Minibinder variants against an SCP2 domain-containing protein

The target is an SCP2 domain-containing protein: MSDFDPTNFANVGPKEFAQLVKSTPDDKLAEVMSGDLRGKILSEVFNRMPTLFRADRAGSTNAVIHWNITGRADGGTDTYEIVIENGTCTVSETPTRDPKLSLTMGPVEFLKIVSGGGNPVMMFMTGKLKAKGDLGLAANIANLFDIPKA

The starting minibinder, which is the first baseline: SKLEKLVKYADKFMDLVAYFLENPEKLKNDPKLRKKKIDELIEVMKEELPNLDEEHKKLGKEFLNEVLKDAVDKVAKDDKEAKKYKKIIESN

Here is the predicted structure of the unmutated complex.
Amino acid sequence: MSDFDPTNFANVGPKEFAQLVKSTPDDKLAEVMSGDLRGKILSEVFNRMPTLFRADRAGSTNAVIHWNITGRADGGTDTYEIVIENGTCTVSETPTRDPKLSLTMGPVEFLKIVSGGGNPVMMFMTGKLKAKGDLGLAANIANLFDIPKA
Amino acid sequence: SKLEKLVKYADKFMDLVAYFLENPEKLKNDPKLRKKKIDELIEVMKEELPNLDEEHKKLGKEFLNEVLKDAVDKVAKDDKEAKKYKKIIESN
Repeated sequence: MSDFDPTNFANVGPKEFAQLVKSTPDDKLAEVMSGDLRGKILSEVFNRMPTLFRADRAGSTNAVIHWNITGRADGGTDTYEIVIENGTCTVSETPTRDPKLSLTMGPVEFLKIVSGGGNPVMMFMTGKLKAKGDLGLAANIANLFDIPKA
Repeated sequence: SKLEKLVKYADKFMDLVAYFLENPEKLKNDPKLRKKKIDELIEVMKEELPNLDEEHKKLGKEFLNEVLKDAVDKVAKDDKEAKKYKKIIESN
């Protein structure tokens, strides 16, 4: 990957982002997500999720979902709050509500899920994705969003 | 291969769970379809478990069982039917 430029992860649209994730080795993805661009990348990805939300796939789901992304350089975790209510989806970088579902994953697993390159059920069964709460919702999480494929 | 089967059945499992979440009233109102879909979900779980690594079998089985029980709760006509299917899930 002699042409690798991590600033591209923060400066491209959703389809190009998915292509970058799929073409980038996992160790480079982990490096990017432990560096200075992590915050911008997480914010841009999470703030796009409401526009990708598939209300027609959500049925009657009303849920507060916490997304705990590990792998900060200081050993910490960033938590984003997604709220699905009455066919709408909103996001917050400041979680304030009790979650129906709390998901914990590494940054590489997160990037793969939001890029269509990972199967959440596989990740749960192999311990790469942890869930507390509504596990049926957890198993279906990727289907609730129109995730672009590379 | 074992990995190919694991991925295949995980995809099928995810698709079936999505069907339960998208169609709870349809399944509640059609006993034959409900039984068919619950049986399919149980069978996919049974096909998945042998493909897990030994170190992940306990975690994977616990996850799949809890997902199946949750799916049953969403579509069972009453608590009696839900308990019946949950006993079947737990016995496998």

All structures and binding effects here are computed rather than measured, so they may be mistaken.

The first design carries V7Q in helix 1, where the binder's Val7 rests against the target's Met122. Computed binding goes down, and the binder is no longer placed with confidence. Trading a hydrophobic side chain for an amide may weaken the contact with methionine, at least in this starting background.

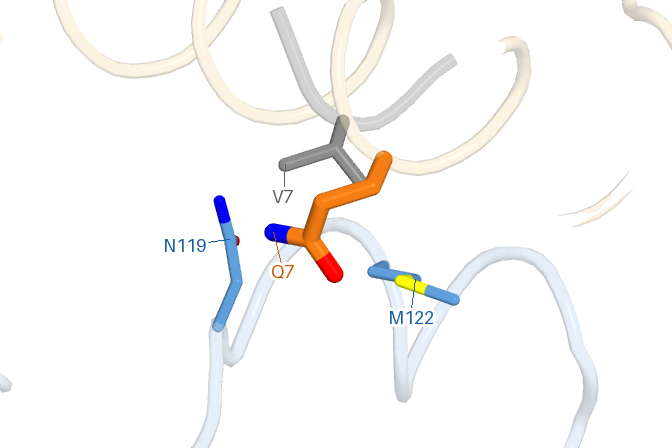
V7Q beside target Asn119 and Met122, with the old side chain in gray, the new one in orange and target residues in blue. Each close-up shows one of several predicted models, with close polar atoms joined by dashes; the discussion ignores those that don't recur across predictions.

Next, E22D shortens an acidic side chain farther along helix 1, where Glu22 lies against the target's Arg57. The edit is predicted to be harmful. There is no reliable pose to inspect, but aspartate may reach the arginine less easily as this version of the binder sits. The baseline stays.

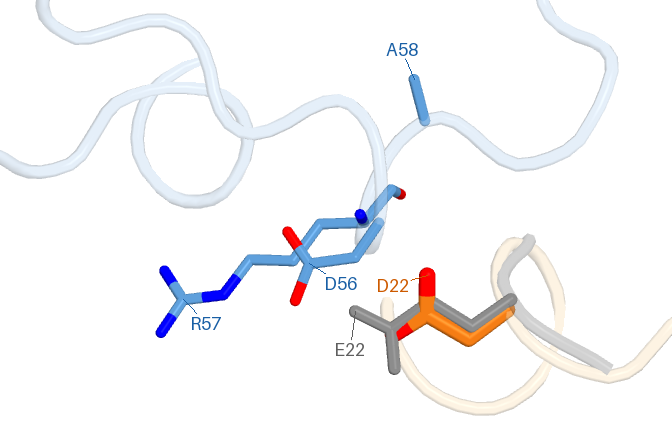
E22D laid onto the baseline's pose, with target Asp56, Arg57 and Ala58.

V17L adds a carbon to the binder's Val17, a helix 1 residue touching the target's Gly136. Computed binding goes up sharply, and this becomes the baseline. Leu17 reaches target Ala139 and Asn140. Elsewhere, backbone hydrogen bonds link binder Ala10 to target Asn119 and binder Met14 to target Asn143, and binder Glu22 gains a salt bridge to target Arg54. Some packing on target Val121 and Leu135 is lost, but the longer side chain seems to seat the whole helix better.

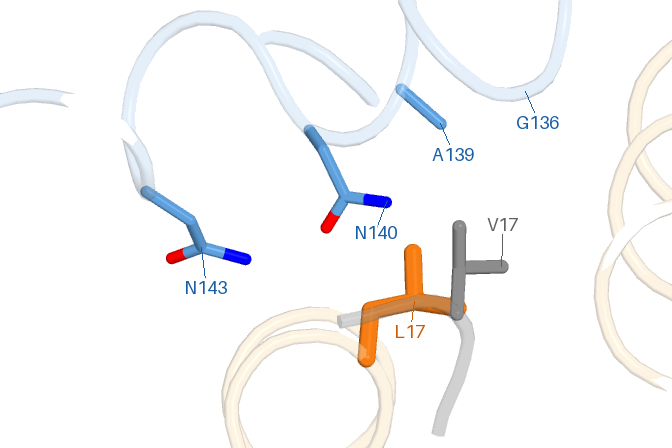
V17L among target Gly136, Ala139, Asn140 and Asn143.

V7I/M14A/L59P/D70I spans helices 1 and 4. In the baseline, Val7 touches target Met122, while Met14 meets target Val121 and has the backbone hydrogen bond to Asn143. Leu59 grazes the target from Phe124 to Gly127, and Asp70 sits on target Gly136, close to the like charge of Asp134. The combination is predicted to impair binding severely and gives no dependable pose. Proline probably disrupts helix 4 and alanine may leave a gap, though no edit can be blamed individually.

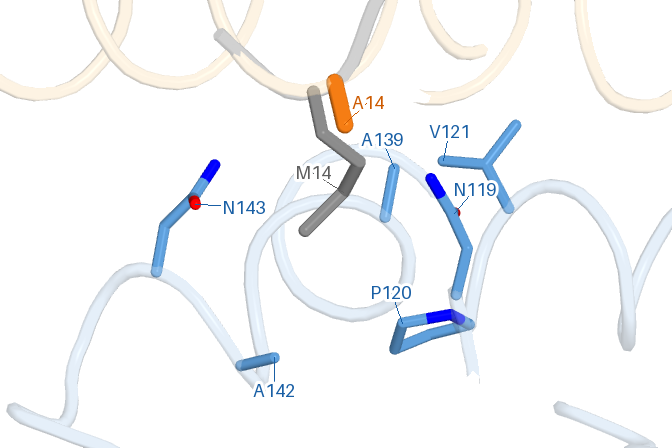
M14A laid onto the baseline's pose, with target Asn119, Pro120, Val121 and Asn143.

In E22D/E48M, the glutamate at position 22 starts out salt-bridged to the target's Arg54 and Arg57, and Glu48 of helix 3 leans on the target's Met125. The pair is predicted to be very helpful and is carried forward. Asp22 keeps both salt bridges, Met48 contacts target Met125, and binder Val67 regains target Leu135. Methionine plausibly suits a nonpolar neighbor better than glutamate does. Still, E48M is not tested alone, and E22D, unfavorable earlier, may behave differently with Leu17 present.

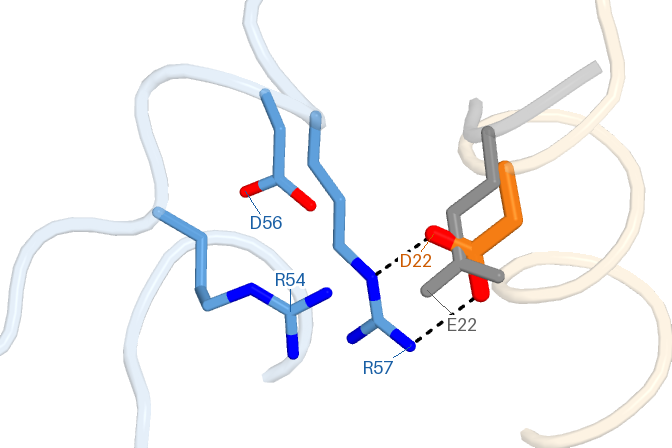
E22D facing target Arg54, Asp56 and Arg57.

The next design is V7Q/F13L/D53P/H56R. On helix 1, Val7 touches target Met122 and Phe13 touches target Val121. The loop residue Asp53 has no consistent partner, while His56 of helix 4 lies against target Thr126 and hydrogen bonds to its backbone. Computed binding goes up, so all four edits join the baseline.

Gln7 and Leu13 keep their predecessors' partners, Pro53 brushes target Met125, and Arg56 bonds to the backbone of target Phe124 instead. Binder Phe63 also picks up target Met125. Arginine's reach may help, and proline may steady the loop, but the credit cannot be divided. V7Q, unfavorable alone, is either tolerated here or outweighed.

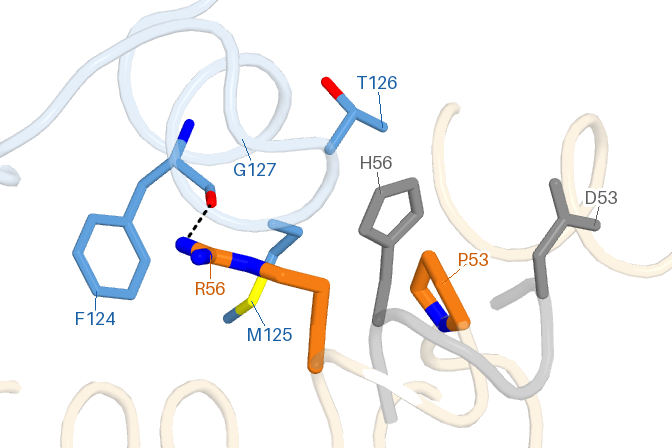
H56R and D53P near target Phe124, Met125, Thr126 and Gly127.

M14N/G60T changes Met14, which covers target Pro120 and Val121, and Gly60 of helix 4, which only skims target Phe124 and Met125. Predicted binding is about the same, and the baseline stands. Asn14 hydrogen bonds to target Asn143. Thr60 meets target Met125, while binder Phe63 and Leu64 lose touch with it, so gains and losses may roughly cancel.

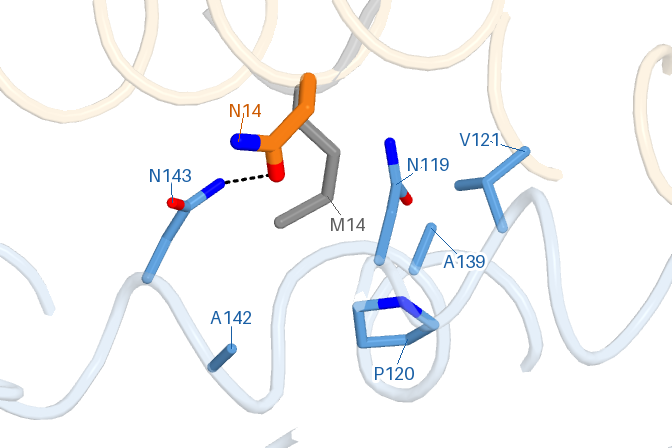
M14N with target Asn119, Pro120, Val121 and Asn143.

With L6I/Q7V/M48R/V67M, the residues replaced are Leu6 and Gln7, both on target Met122; Met48, now only lightly touching target Val121 and Met125; and Val67 of helix 4, on target Ala139. Computed binding drops steeply, leaving no trustworthy pose. Arginine near a nonpolar patch could be costly, as could a longer side chain at position 67, but these effects are not separated.

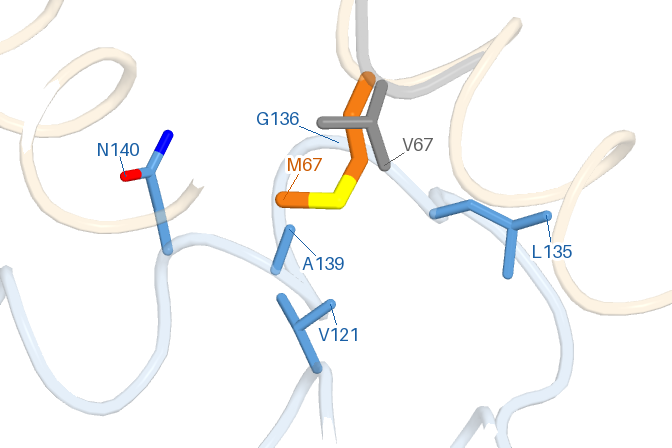
V67M laid onto the baseline's pose, with target Val121, Leu135, Gly136, Ala139 and Asn140.

M14N by itself again replaces the methionine lying over target Pro120 and Val121. It is predicted to be harmless, with no gain, and is not kept. Asn14 retains the backbone hydrogen bond to target Asn143 and also bonds to it through the side chain. That may offset the lost methionine packing and the lost contact between binder Leu17 and target Asn140.

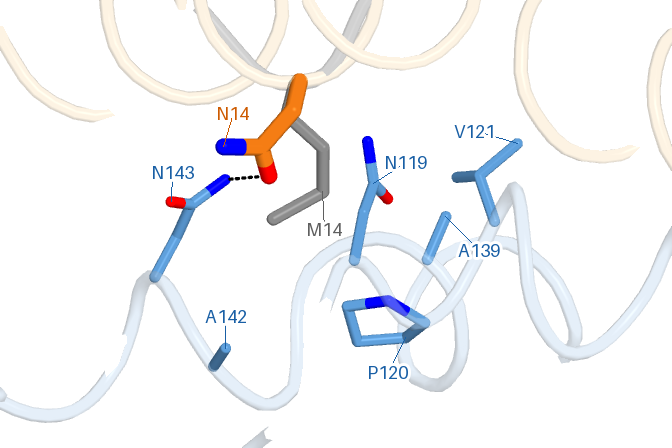
M14N alone, beside target Pro120, Val121, Ala142 and Asn143.

Q7R/D22N/L52H/R56S alters Gln7 on target Met122, Asp22 with its salt bridges to target Arg54 and Arg57, the loop residue Leu52 on target Met125, and Arg56, bonded to the backbone of target Phe124. This set is predicted to be very harmful. Arg7 and His52 keep the old partners, and His52 and Ser56 both hydrogen bond to the backbone of target Met125. However, Asn22 merely rests against target Arg57, and binder Leu17 leaves target Ala139 and Asn140. Losing the salt bridges may loosen that end of helix 1, although the other edits could contribute.

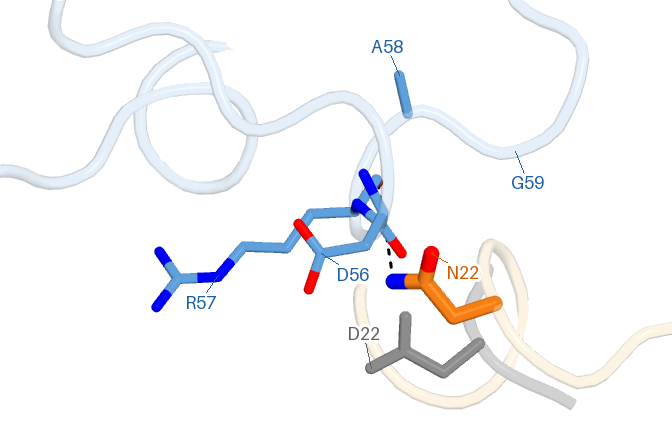
D22N with the old binder laid onto the new pose, near target Asp56, Arg57, Ala58 and Gly59.

A10Q/D11T/L13W/F63I acts around the target's Val121, which binder Ala10, Leu13 and Phe63 all touch. Asp11 and the backbone of Ala10 hydrogen bond to target Asn119, and Phe63 of helix 4 also spans target Phe124, Met125, Leu135 and Ala139. Computed binding falls a long way, and the binder's placement becomes uncertain. Larger residues at 10 and 13 may crowd the interface, while isoleucine probably covers less of it than the ring does.

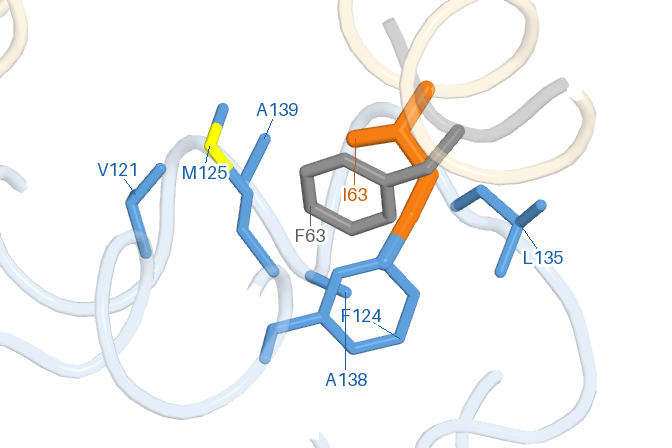
F63I with target Val121, Phe124, Met125, Leu135 and Ala139.

M14Q/D70S replaces Met14, over target Pro120 and Val121, and Asp70, on target Gly136 near Asp134. Computed binding hardly moves, and neither edit is kept. Gln14 shifts to target Asn119 while holding the backbone bond to Asn143, and Ser70 only grazes target Gly136. Any relief of charge repulsion may be small or canceled by lost packing.

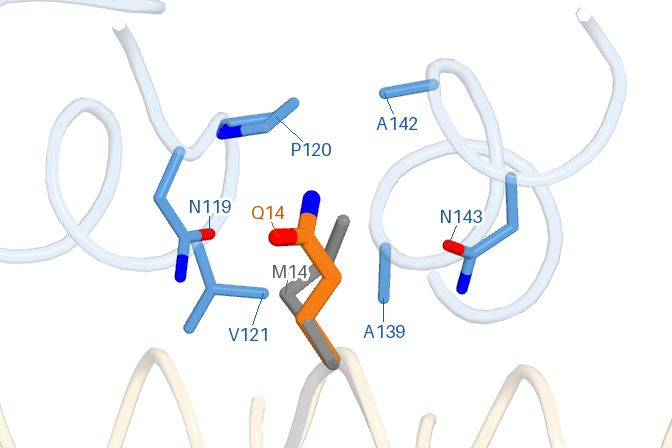
M14Q beside target Asn119, Pro120, Val121 and Asn143.

In L3V/L6I/F63W/D70Q, the helix 1 leucines both touch target Met122, Phe63 covers the nonpolar patch around target Phe124, and Asp70 neighbors target Asp134. The design is predicted to impair binding. Trp63 keeps the phenylalanine's partners, Ile6 stays on target Met122, and Gln70 even hydrogen bonds to target Asp134, but Val3 nearly loses contact. Thinner packing there or the bulk of tryptophan might be responsible; the contacts do not settle it.

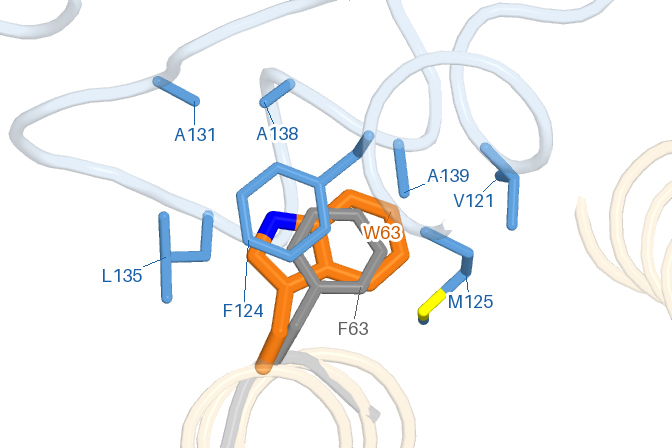
F63W among target Val121, Phe124, Met125, Leu135 and Ala139.

M14Q then appears alone, putting an amide where methionine meets target Pro120 and Val121. The predicted effect is neutral, so the baseline is unchanged. Gln14 again lies against target Asn119. The backbone hydrogen bond to target Asn143 survives, which may help explain why methionine is replaceable here.

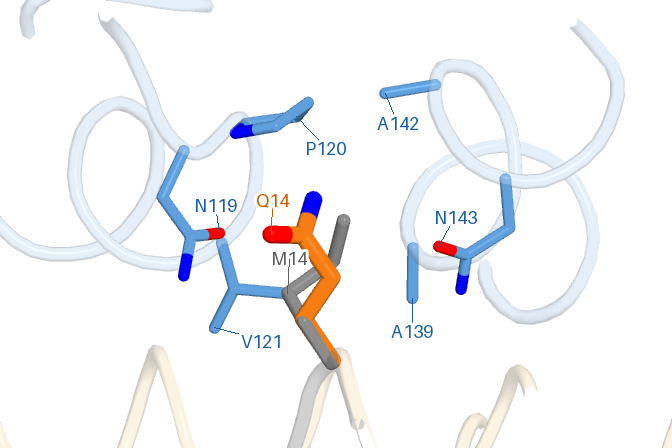
M14Q alone, with target Asn119, Pro120, Val121 and Asn143.

D39E lengthens Asp39, a helix 3 residue with no lasting contact to the target. Computed binding stays level, and the edit is not carried forward. Glu39 finds no partner either, as expected for a conservative swap away from the interface.

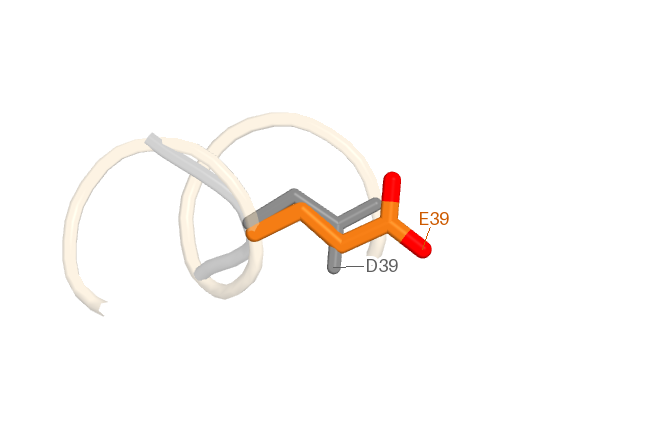
D39E, with no target residue near enough to be drawn.

G60M puts a long side chain on helix 4 where Gly60 scarcely reaches target Phe124 and Met125. Computed binding goes down. Met60 does contact both residues, and binder Leu59 gains target Phe124, so contacts alone do not explain the result. Since the smaller threonine is tolerated alongside M14N, methionine may simply be too large for the space.

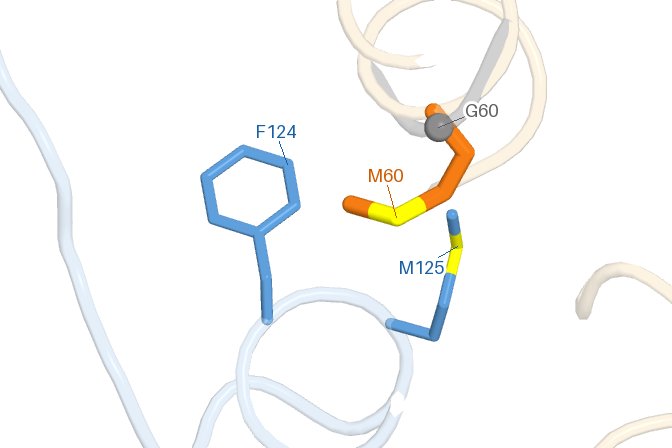
G60M next to target Phe124 and Met125.

V67F places a ring on helix 4 where Val67 touches target Ala139. The edit is predicted to be harmful. Phe67 reaches target Val121, Phe124, Leu135 and Ala139, but binder Phe63 loses target Val121 and Ala139, and binder Leu17 loses target Asn140. The new ring appears to compete for a surface that is already well covered.

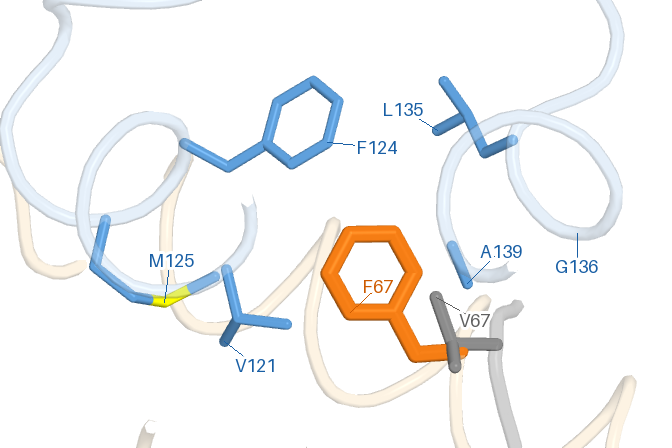
V67F among target Val121, Phe124, Leu135 and Ala139.

The best design overall carries V7Q/F13L/V17L/E22D/E48M/D53P/H56R and is predicted to bind far better than the start, with a confidently modelled interface: SKLEKLQKYADKLMDLLAYFLDNPEKLKNDPKLRKKKIDELIEVMKEMLPNLPEERKKLGKEFLNEVLKDAVDKVAKDDKEAKKYKKIIESN

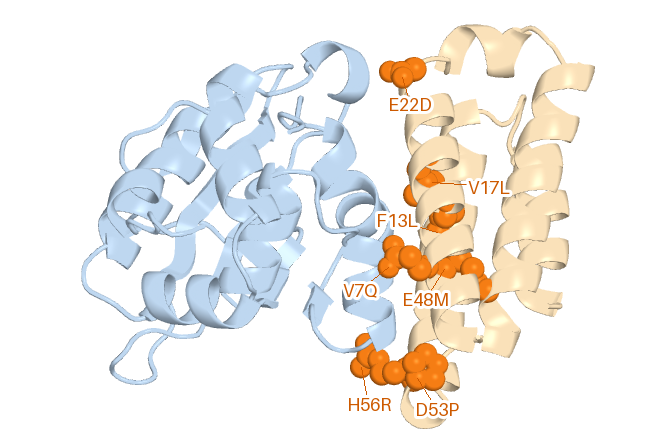
The final complex, with the target in pale blue, the binder in pale orange and side chains that differ from the start as orange spheres.

The predictions favor a binder that covers the target's nonpolar surface with closely fitted side chains from helices 1 and 4. Binder Leu3, Leu6 and Gln7 gather around target Met122, while a small Ala10 and an aliphatic Leu13 meet target Val121. Leucine at 17, reaching target Ala139 and Asn140, is the clearest gain from a single edit. Phenylalanine at 63 spans the central patch, with compact valine beside it at 67, and binder Leu52 and Leu64 cover target Met125.

Around that core, the favored designs keep an acid at 22 for target Arg54 and Arg57, Asp11 for target Asn119, and a hydrogen bond donor at 56, here arginine, for the target's backbone near Phe124. Methionine at 48 belongs to a strongly favored pair, and position 14 accepts methionine, asparagine or glutamine about equally. The predictions argue against bulky residues at 60 and 67, even when they add contacts. Less firmly, because the edits come in groups, they also argue against removing the charge at 22, enlarging 10 and 13, replacing Phe63, placing arginine at 48 or putting proline inside helix 4.